Client: The site I'm looking at includes the only tryptophan in my target, a lipoyl-binding domain-containing protein from Pseudomonas syringae. The binder is a nanobody.

Target: MSLNAAGPASESAGPSEAVDPQAVLTPVAGSLHTWVVEDGESVSAGQVIAVVEAMKMETSVLAPCAGDVNITQPAGTYLEAGSLIGRIKTVN

Starting nanobody: QVQLQESGGGLVQAGGSLRLSCAASGNLDNIIFEGWYRQAPGKEREFVAGILGSGSTYYADSVKGRFTISRDNAKNTVYLQMNSLKPEDTAVYYCAVALRRPGSRYGFDKYWGQGTQVTVSS

Computed backbone of the complex, before any changes:
Amino acid sequence: MSLNAAGPASESAGPSEAVDPQAVLTPVAGSLHTWVVEDGESVSAGQVIAVVEAMKMETSVLAPCAGDVNITQPAGTYLEAGSLIGRIKTVN
Amino acid sequence: QVQLQESGGGLVQAGGSLRLSCAASGNLDNIIFEGWYRQAPGKEREFVAGILGSGSTYYADSVKGRFTISRDNAKNTVYLQMNSLKPEDTAVYYCAVALRRPGSRYGFDKYWGQGTQVTVSS
């Protein structure tokens, strides 16, 4: 067992301060209507990967970078703006 | 079942134009999304352009202003008009469609075409 037990100085930043360029965030509040990619699928930056529906309007969620998508929220989930719904693994 | 057939690829000189077609057959009820992707030798497949069931369109930055996606619902065909072609656009181009799975509130089925080669010579 070689876990390092170093207690690093934790910069207690809330989740909203932890900018993650690989995080897939919803741009608006609404229902996660559908994914249009499967978990693990390779995607390009700016690719439409999900659709959020609010008040009979569709808004696309775009991949923030290229990589393999890791889906963390299922379709049908109601989301506030900026909710995390997935991550992109950029080193394949 | 759904089958997609791309056509319209070929060899073209830089600055030229091509129009790709993606003809779909089978049960095409409840289209969520249709898109064009491309893969150059030695590179990952990348998104080029997409169109939602609502008609909203999206483009990769590298093709904005040069490529236009459109859909003809009567023919179940999606087009990619490619203008001002560059050698960097050389790739196999694939179309894909995502359909709402019948009887499913949130499930989808995604289908891919076999690809059509586009080669842009300098």
């Amino acid at each position: 067992m070689s876990l390092n037990a170093a207690g690093p100085a934790s910069e207690s930043a809330g989740p909203s301060e932890a900018v993650d360029p690989q995080a897939v965030l919803t741009p608006v509040a609404g229902s996660l209507h559908t994914w249009v990619v499967e978990d693990g699928e390779s995607v390009s930056a700016g690719q439409v990967i999900a659709v959020v529906e609010a008040m009979k309007m569709e808004t696309s969620v775009l991949a923030p970078c290229a990589g393999d998508v890791n889906i963390t929220q299922p379709a049908g989930t109601y989301l506030e703006a900026g909710s995390l719904i997935g991550r992109i693994k950029t080193v394949n | 079942q759904v089958q997609l057939q791309e056509s319209g690829g070929g060899l073209v000189q830089a600055g030229g134009s091509l129009r790709l077609s993606c003809a779909a057959s089978g049960n095409l009820d409840n289209i969520i999304f249709e898109g064009w992707y491309r893969q150059a030798p030695g590179k990952e497949r990348e998104f080029v352009a997409g169109i939602l069931g609502s008609g909203s369109t999206y483009y990769a930055d590298s093709v904005k202003g040069r490529f236009t996606i459109s859909r003809d619902n009567a023919k179940n065909t999606v087009y990619l008009q490619m203008n001002s072609l560059k050698p960097e656009d050389t790739a196999v181009y694939y179309c894909a469609v995502a359909l709402r799975r019948p009887g499913s509130r949130y499930g989808f089925d995604k289908y891919w075409g076999q690809g059509t080669q586009v080669t842009v010579s300098s």

Consultant: That is the target's Trp35, on a surface of valines, small polar residues and glutamates. Numbering is sequential along each chain, without an antibody scheme. Every structure and binding verdict here is computed, not measured. We compare each variant with the parent, the best design so far.

Client: Is the binder improved by Leu28 to Ile with Leu52 to Met? Leu28, in CDR1, has no lasting contact; Leu52, in CDR2, grazes target Val48, Val51, Glu58 and Ser60.

Consultant: It appears so in the prediction, and this becomes the parent. Ile28 stays off the target, while Met52 rests on target Val36 and Val51. Methionine's reach may help, but neither mutation is isolated.

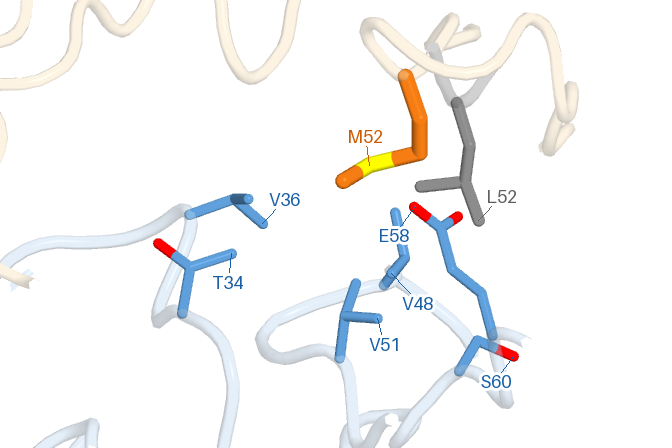
Leu52 to Met near Val36, Val48 and Val51, with the old side chain gray, the new orange and target residues blue. Here and below, any dashes link polar atoms that lie close in one sampled model; some don't hold up in repeat predictions, and the text doesn't count them.

Client: Tell me if Tyr106 to Ile compromises binding. This CDR3 tyrosine lies against target Ala75 and Gly76.

Consultant: Yes, predicted binding is badly compromised, and no reliable pose emerges. A flat ring probably covers these tiny residues better than a branched chain can.

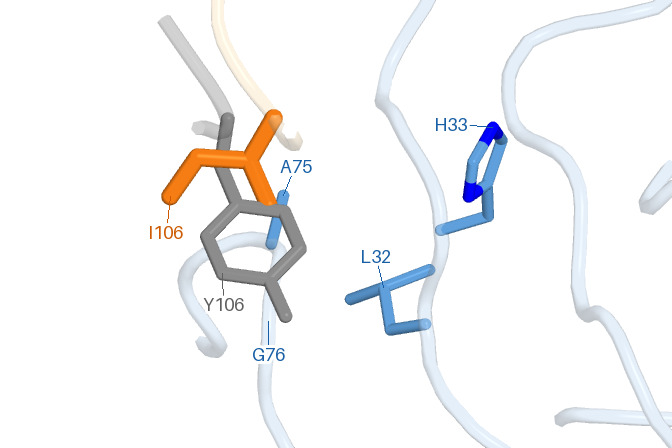
Tyr106 to Ile beside target Ala75 and Gly76.

Client: What does Arg100 to Ile, also in CDR3, do to affinity? The arginine only brushes target His33 and Thr34.

Consultant: It lowers predicted affinity sharply, leaving the docking uncertain. Such light contact hardly explains that, though isoleucine does give up arginine's reach and hydrogen bonding.

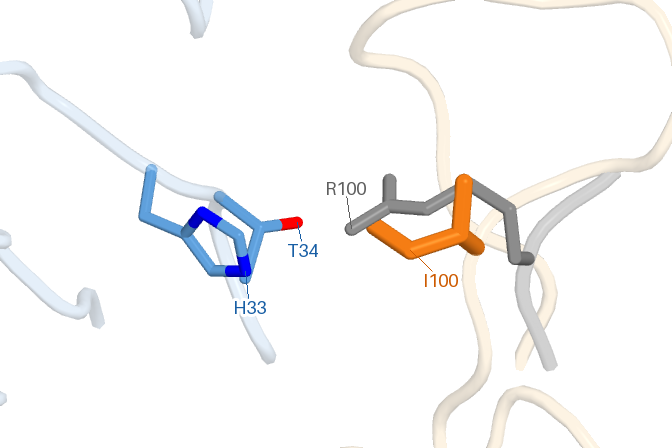
Arg100 to Ile near target His33 and Thr34.

Client: Label Tyr58 to Trp as gain, loss or neutral. This CDR2 tyrosine sits on target Val48 and Ser60.

Consultant: A large predicted loss, with no convincing placement. The larger ring may not fit there.

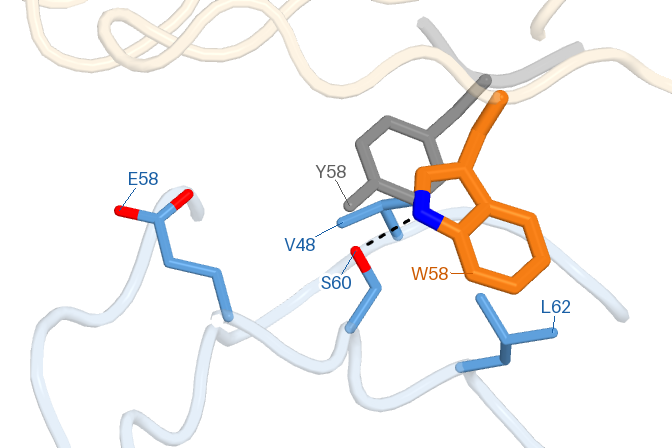
Tyr58 to Trp near target Val48, Ser60 and Leu62.

Client: Do Ile32 to Arg and Lys110 to Leu improve things? Ile32, in CDR1, touches target Thr34. Lys110, in CDR3, hydrogen-bonds to the target's Val36 backbone and forms a salt bridge with its Glu41.

Consultant: It appears not; modelled binding worsens greatly and the pose is unresolved. Leucine can make neither of lysine's bonds, but Arg32 could also be responsible.

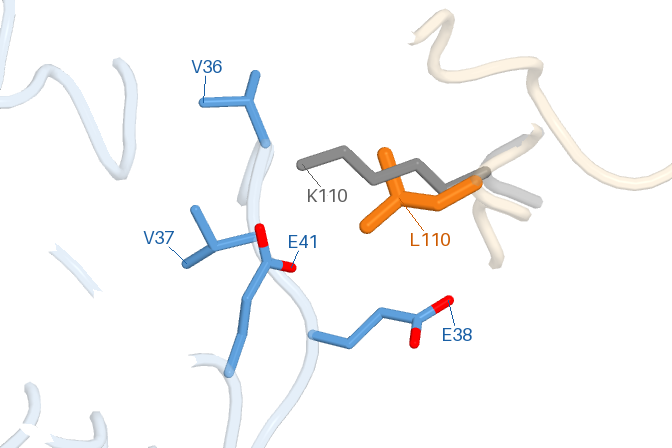
Lys110 to Leu, overlaid on the parent's pose, near target Val36 and Glu41.

Client: Does Phe108 to Ile compromise binding? This CDR3 ring spans target Trp35, Val36, Val37 and Glu38.

Consultant: No, predicted binding is about the same, and the parent stays. Ile108 loses Trp35 but keeps the others, while binder Lys110 settles against target Glu38 and Glu41. A smaller hydrophobic group seems sufficient.

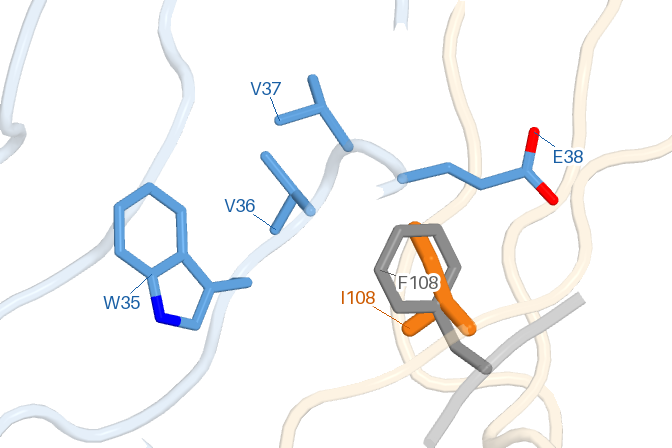
Phe108 to Ile along target Trp35 to Glu38, with the parent overlaid on the new pose.

Client: Tell me what Ser54 to Tyr does to affinity. This CDR2 serine hydrogen-bonds to target Glu58.

Consultant: It leaves predicted affinity essentially unchanged, so we keep serine. Tyr54 leans on Glu58 and hydrogen-bonds to target Ser60, but binder Phe33 and Met52 lose their packing on target Val48 and Val51, respectively. The changes may cancel.

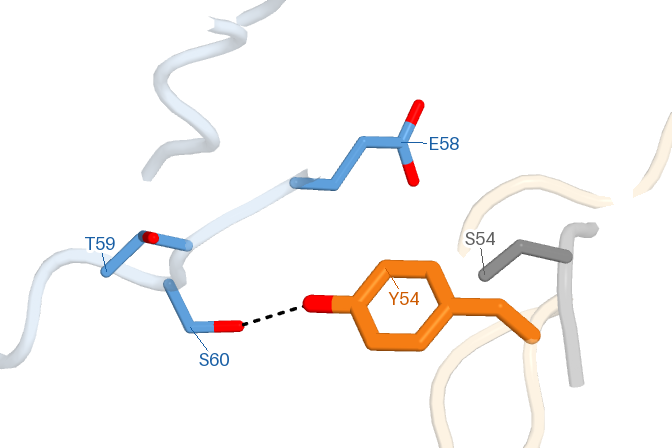
Ser54 to Tyr beside target Glu58 and Ser60.

Client: Gain, loss or neutral for Phe108 to Arg, replacing the ring along target Trp35 to Glu38?

Consultant: A heavy predicted loss, without a dependable pose. Despite the nearby glutamate, this patch seems to need hydrophobic cover, which isoleucine supplies and arginine doesn't.

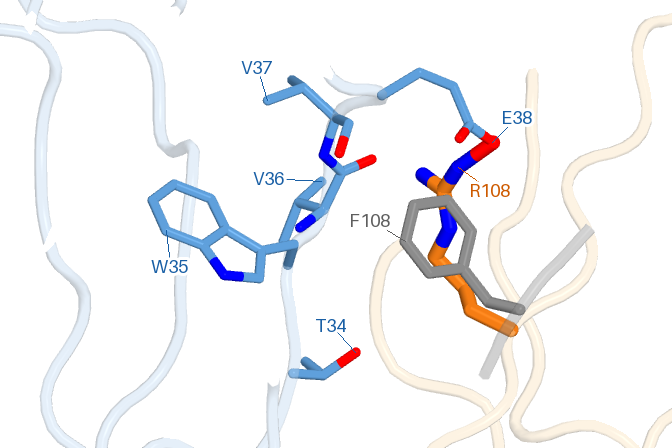
Phe108 to Arg along target Trp35 to Glu38.

Client: Is the binder improved by Lys110 to Arg? Lysine holds the target's Val36 backbone and Glu41.

Consultant: It appears not; the prediction hardly changes, and lysine stays. Arg110 keeps the salt bridge without the backbone bond, suggesting that the charge matters more.

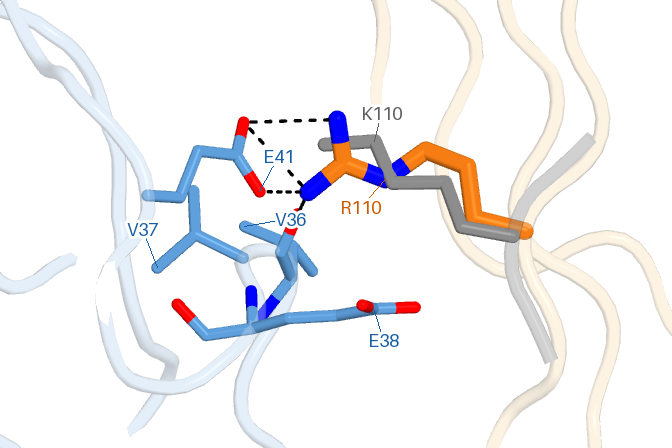
Lys110 to Arg near target Val36 and Glu41.

Client: Tell me if Tyr106 to Thr, over target Ala75 and Gly76, compromises binding.

Consultant: Yes, predicted binding is weaker, and the placement is doubtful. Threonine offers a hydroxyl but, like isoleucine, no ring, which again points to the flat surface.

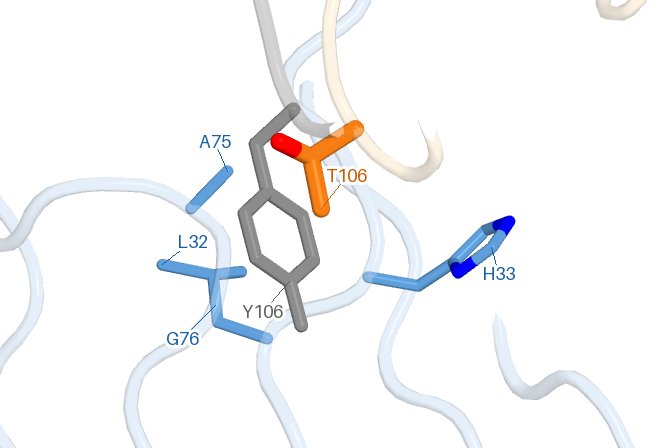
Tyr106 to Thr beside target Ala75 and Gly76.

Client: What does Tyr58 to Asp do to affinity, replacing the ring on target Val48 and Ser60?

Consultant: It raises predicted affinity greatly, giving a new parent. Asp58 still touches Val48 and hydrogen-bonds to Ser60. Binder Tyr37, Phe47 and Met52 gain packing on target Gln47, Gly46 and Glu58, respectively. A short side chain probably lets this face seat closer, which fits the result with bulky tryptophan.

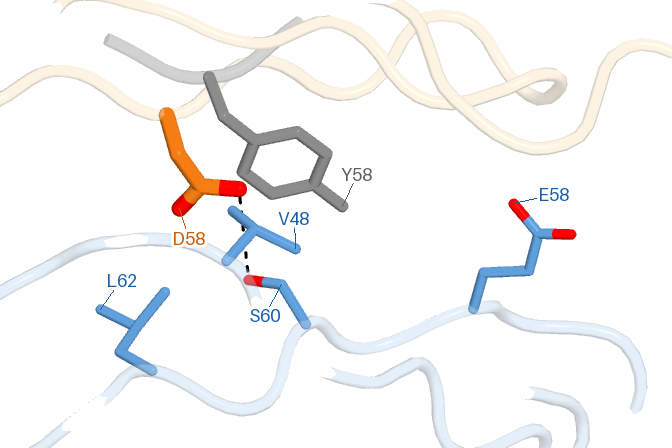
Tyr58 to Asp near target Val48, Ser60 and Leu62.

Client: Label the combination of Phe33 to Leu, Asp58 to Gly and Tyr106 to Phe. Phe33, in CDR1, covers target Val36 and Val48; Asp58 holds Val48 and Ser60; Tyr106 covers Ala75 and Gly76.

Consultant: A large predicted loss. Leu33 keeps both valines, and Phe106 keeps its partners while adding target His33 and a backbone bond with Thr34. Gly58, however, loses the Ser60 bond, and framework contacts with target Ser44, Gly46 and Gln47 disappear. I suspect the glycine, though it isn't isolated.

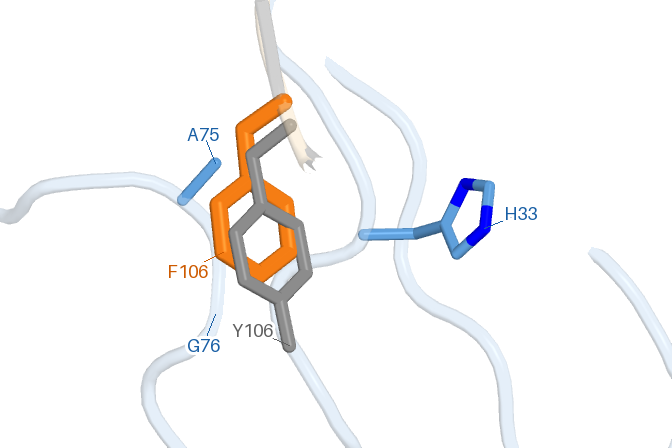
Tyr106 to Phe near target His33, Ala75 and Gly76.

Client: Is the binder improved by returning Met52 to Leu? Methionine now touches target Val51, Glu58 and Ser60.

Consultant: It appears so in the model, and we carry it forward. Leu52 keeps Val51 and Glu58, while binder Phe47, Ser54 and Asp58 add packing on target Val48, Glu58 and Leu62, respectively. Perhaps leucine fits better once Asp58 is present, or perhaps the earlier gain came from Ile28.

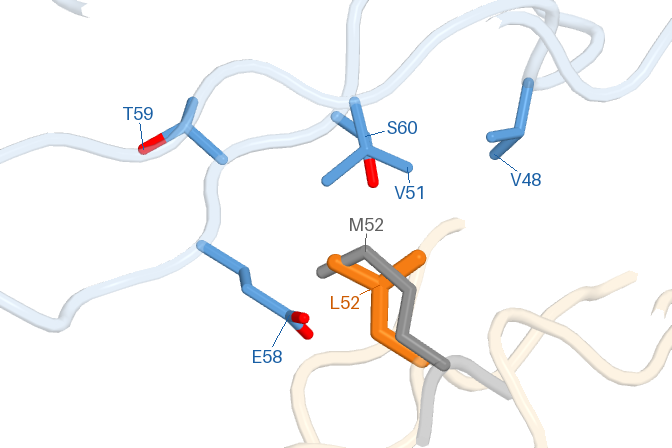
Met52 to Leu near target Val51, Glu58 and Ser60.

Client: Do Phe33 to His, Leu52 to Asp and Arg100 to Lys compromise binding? Phe33 touches target Val48, Leu52 touches Val51 and Glu58, and Arg100 now hydrogen-bonds to Thr34.

Consultant: Yes, severely in the prediction, with no trustworthy pose. Polar groups against valines and an acid beside Glu58 are plausible causes, but the mutations can't be separated.

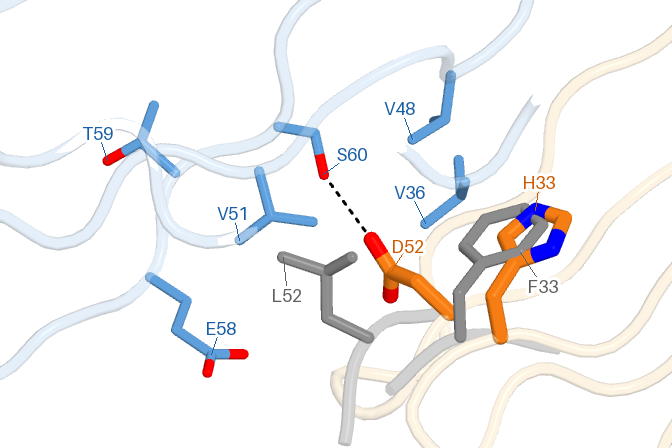
Leu52 to Asp and Phe33 to His near target Val48, Val51 and Glu58.

Client: What do Ile32 to Leu, Gly53 to Asn and Ser54 to Asp do to affinity? Ile32 rests on target Thr34; in CDR2, Gly53 skims target Glu58 and Ser54 hydrogen-bonds to it.

Consultant: They lower predicted affinity steeply, and the docking is unclear. Asp54 may repel Glu58, since uncharged tyrosine is tolerated there, though the other mutations may contribute.

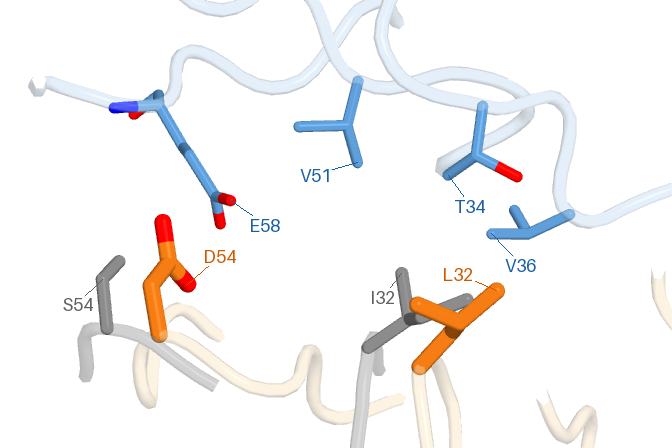
Ser54 to Asp and Ile32 to Leu near target Thr34 and Glu58.

Client: Gain, loss or neutral for Ser54 to Gly, Arg100 to Val and Tyr106 to Phe? These residues hold target Glu58, Thr34 and the Ala75–Gly76 patch, respectively.

Consultant: A large predicted loss. Gly54 keeps only a backbone bond with Glu58, Val100 trades the Thr34 bond for packing on target His33, and Phe106 retains just Gly76. New contacts from binder Ile32, Leu52 and Gly53 apparently can't offset the lost side-chain hydrogen bonds.

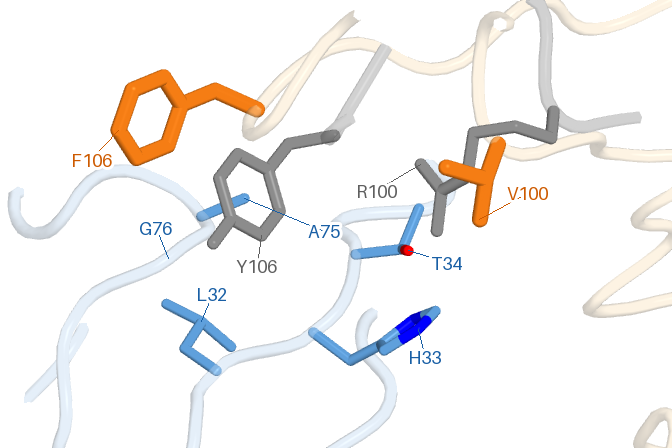
Tyr106 to Phe and Arg100 to Val near target His33, Thr34 and Gly76.

Client: Is the binder improved by Phe33 to Leu, Ala98 to Thr and Leu99 to Gln? Phe33 touches target Val48; in CDR3, Ala98 touches target Val36 and Leu99 has no lasting contact.

Consultant: It appears so in the prediction, making this the parent. Leu33 reaches both valines, Thr98 stays on Val36, and Gln99 remains clear of the target. Snugger packing around Val36 may help, but no single mutation can claim the gain.

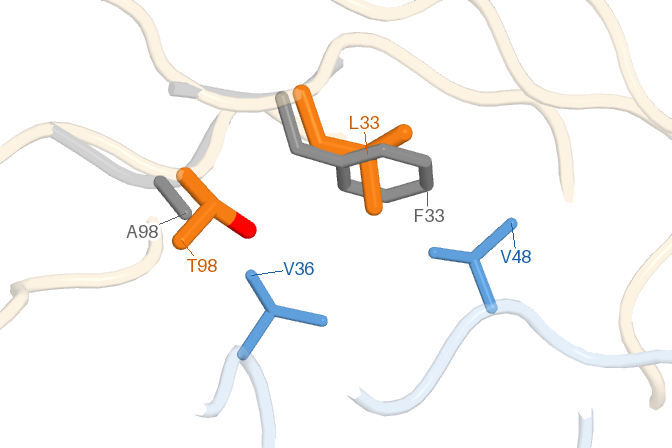
Phe33 to Leu and Ala98 to Thr beside target Val36 and Val48.

Client: Tell me if Asp58 to Gln, Arg100 to Gly and Phe108 to Ile compromise binding. Asp58 holds target Val48, Ser60 and Leu62, Arg100 bonds to Thr34, and Phe108 spans Trp35 to Glu38.

Consultant: Yes, predicted binding falls a long way. Gln58 keeps its packing but loses the Ser60 bond, Gly100 loses contact, Ile108 misses Trp35, and binder Phe47 and Ser54 shed packing. Ile108 alone is tolerated in an earlier parent, so the missing hydrogen bonds are likelier causes.

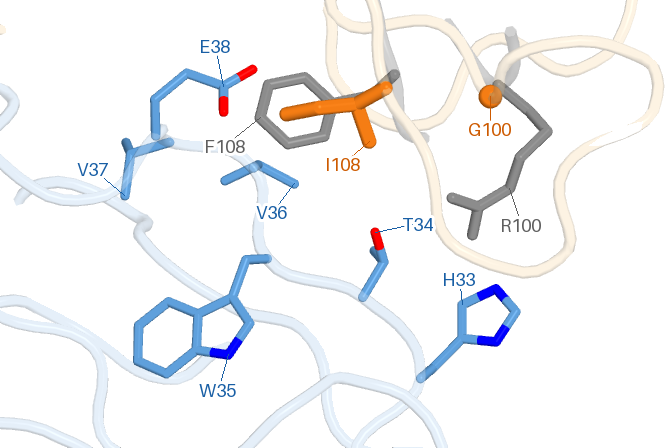
Phe108 to Ile and Arg100 to Gly along target His33 to Glu38.

Client: What do Leu33 to Glu, Arg100 to Thr and Phe108 to Asp do to affinity? Leu33 covers target Val36 and Val48, Arg100 bonds to Thr34, and Phe108 spans Trp35 to Glu38.

Consultant: They lower predicted affinity drastically, with no credible pose. Putting acids on hydrophobic patches of an already acidic surface is probably costly, as may be losing the arginine.

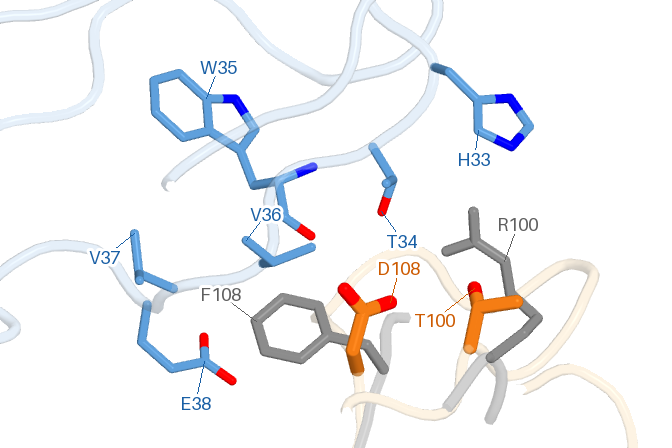
Phe108 to Asp and Arg100 to Thr, overlaid on the parent's pose, along target His33 to Glu38.

Client: Which design is best overall?

Consultant: The current parent, carrying Ile28, Leu33, Asp58, Thr98 and Gln99. Its modelled interface is confident, and it is predicted to bind far better than the start.

Final nanobody: QVQLQESGGGLVQAGGSLRLSCAASGNIDNIILEGWYRQAPGKEREFVAGILGSGSTDYADSVKGRFTISRDNAKNTVYLQMNSLKPEDTAVYYCAVTQRRPGSRYGFDKYWGQGTQVTVSS

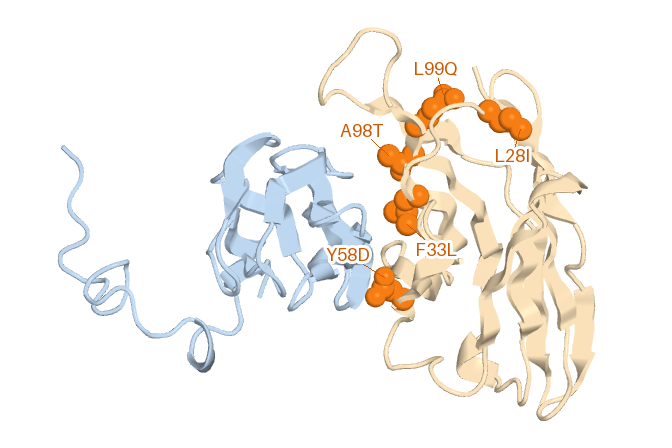
The final complex, with the target pale blue, the binder pale orange and side chains that differ from the start as orange spheres.

Client: So what does this target want from a binder?

Consultant: The predictions favor hydrophobic cover for its valines: leucine at binder position 33 on Val36 and Val48, leucine at 52 on Val51, and phenylalanine or isoleucine at 108 along Val36 to Glu38. They favor a ring at 106, with tyrosine best supported, over Ala75 and Gly76.

The clearest predicted gain comes from a short hydrogen-bonding aspartate at binder 58, facing target Ser60, with framework Tyr37 and Phe47 seated along target Ser44 to Val48. Keep the binder's Ile32 and Arg100 at target Thr34, an uncharged residue at 54 beside target Glu58, and a positive charge at 110 for target Glu41.

Avoid bulk at binder 58, charge at 108, branched replacements at 106 and loss of Arg100. Acids at binder 33, 52 and 54 also look unfavorable, though that evidence comes only from combined mutations.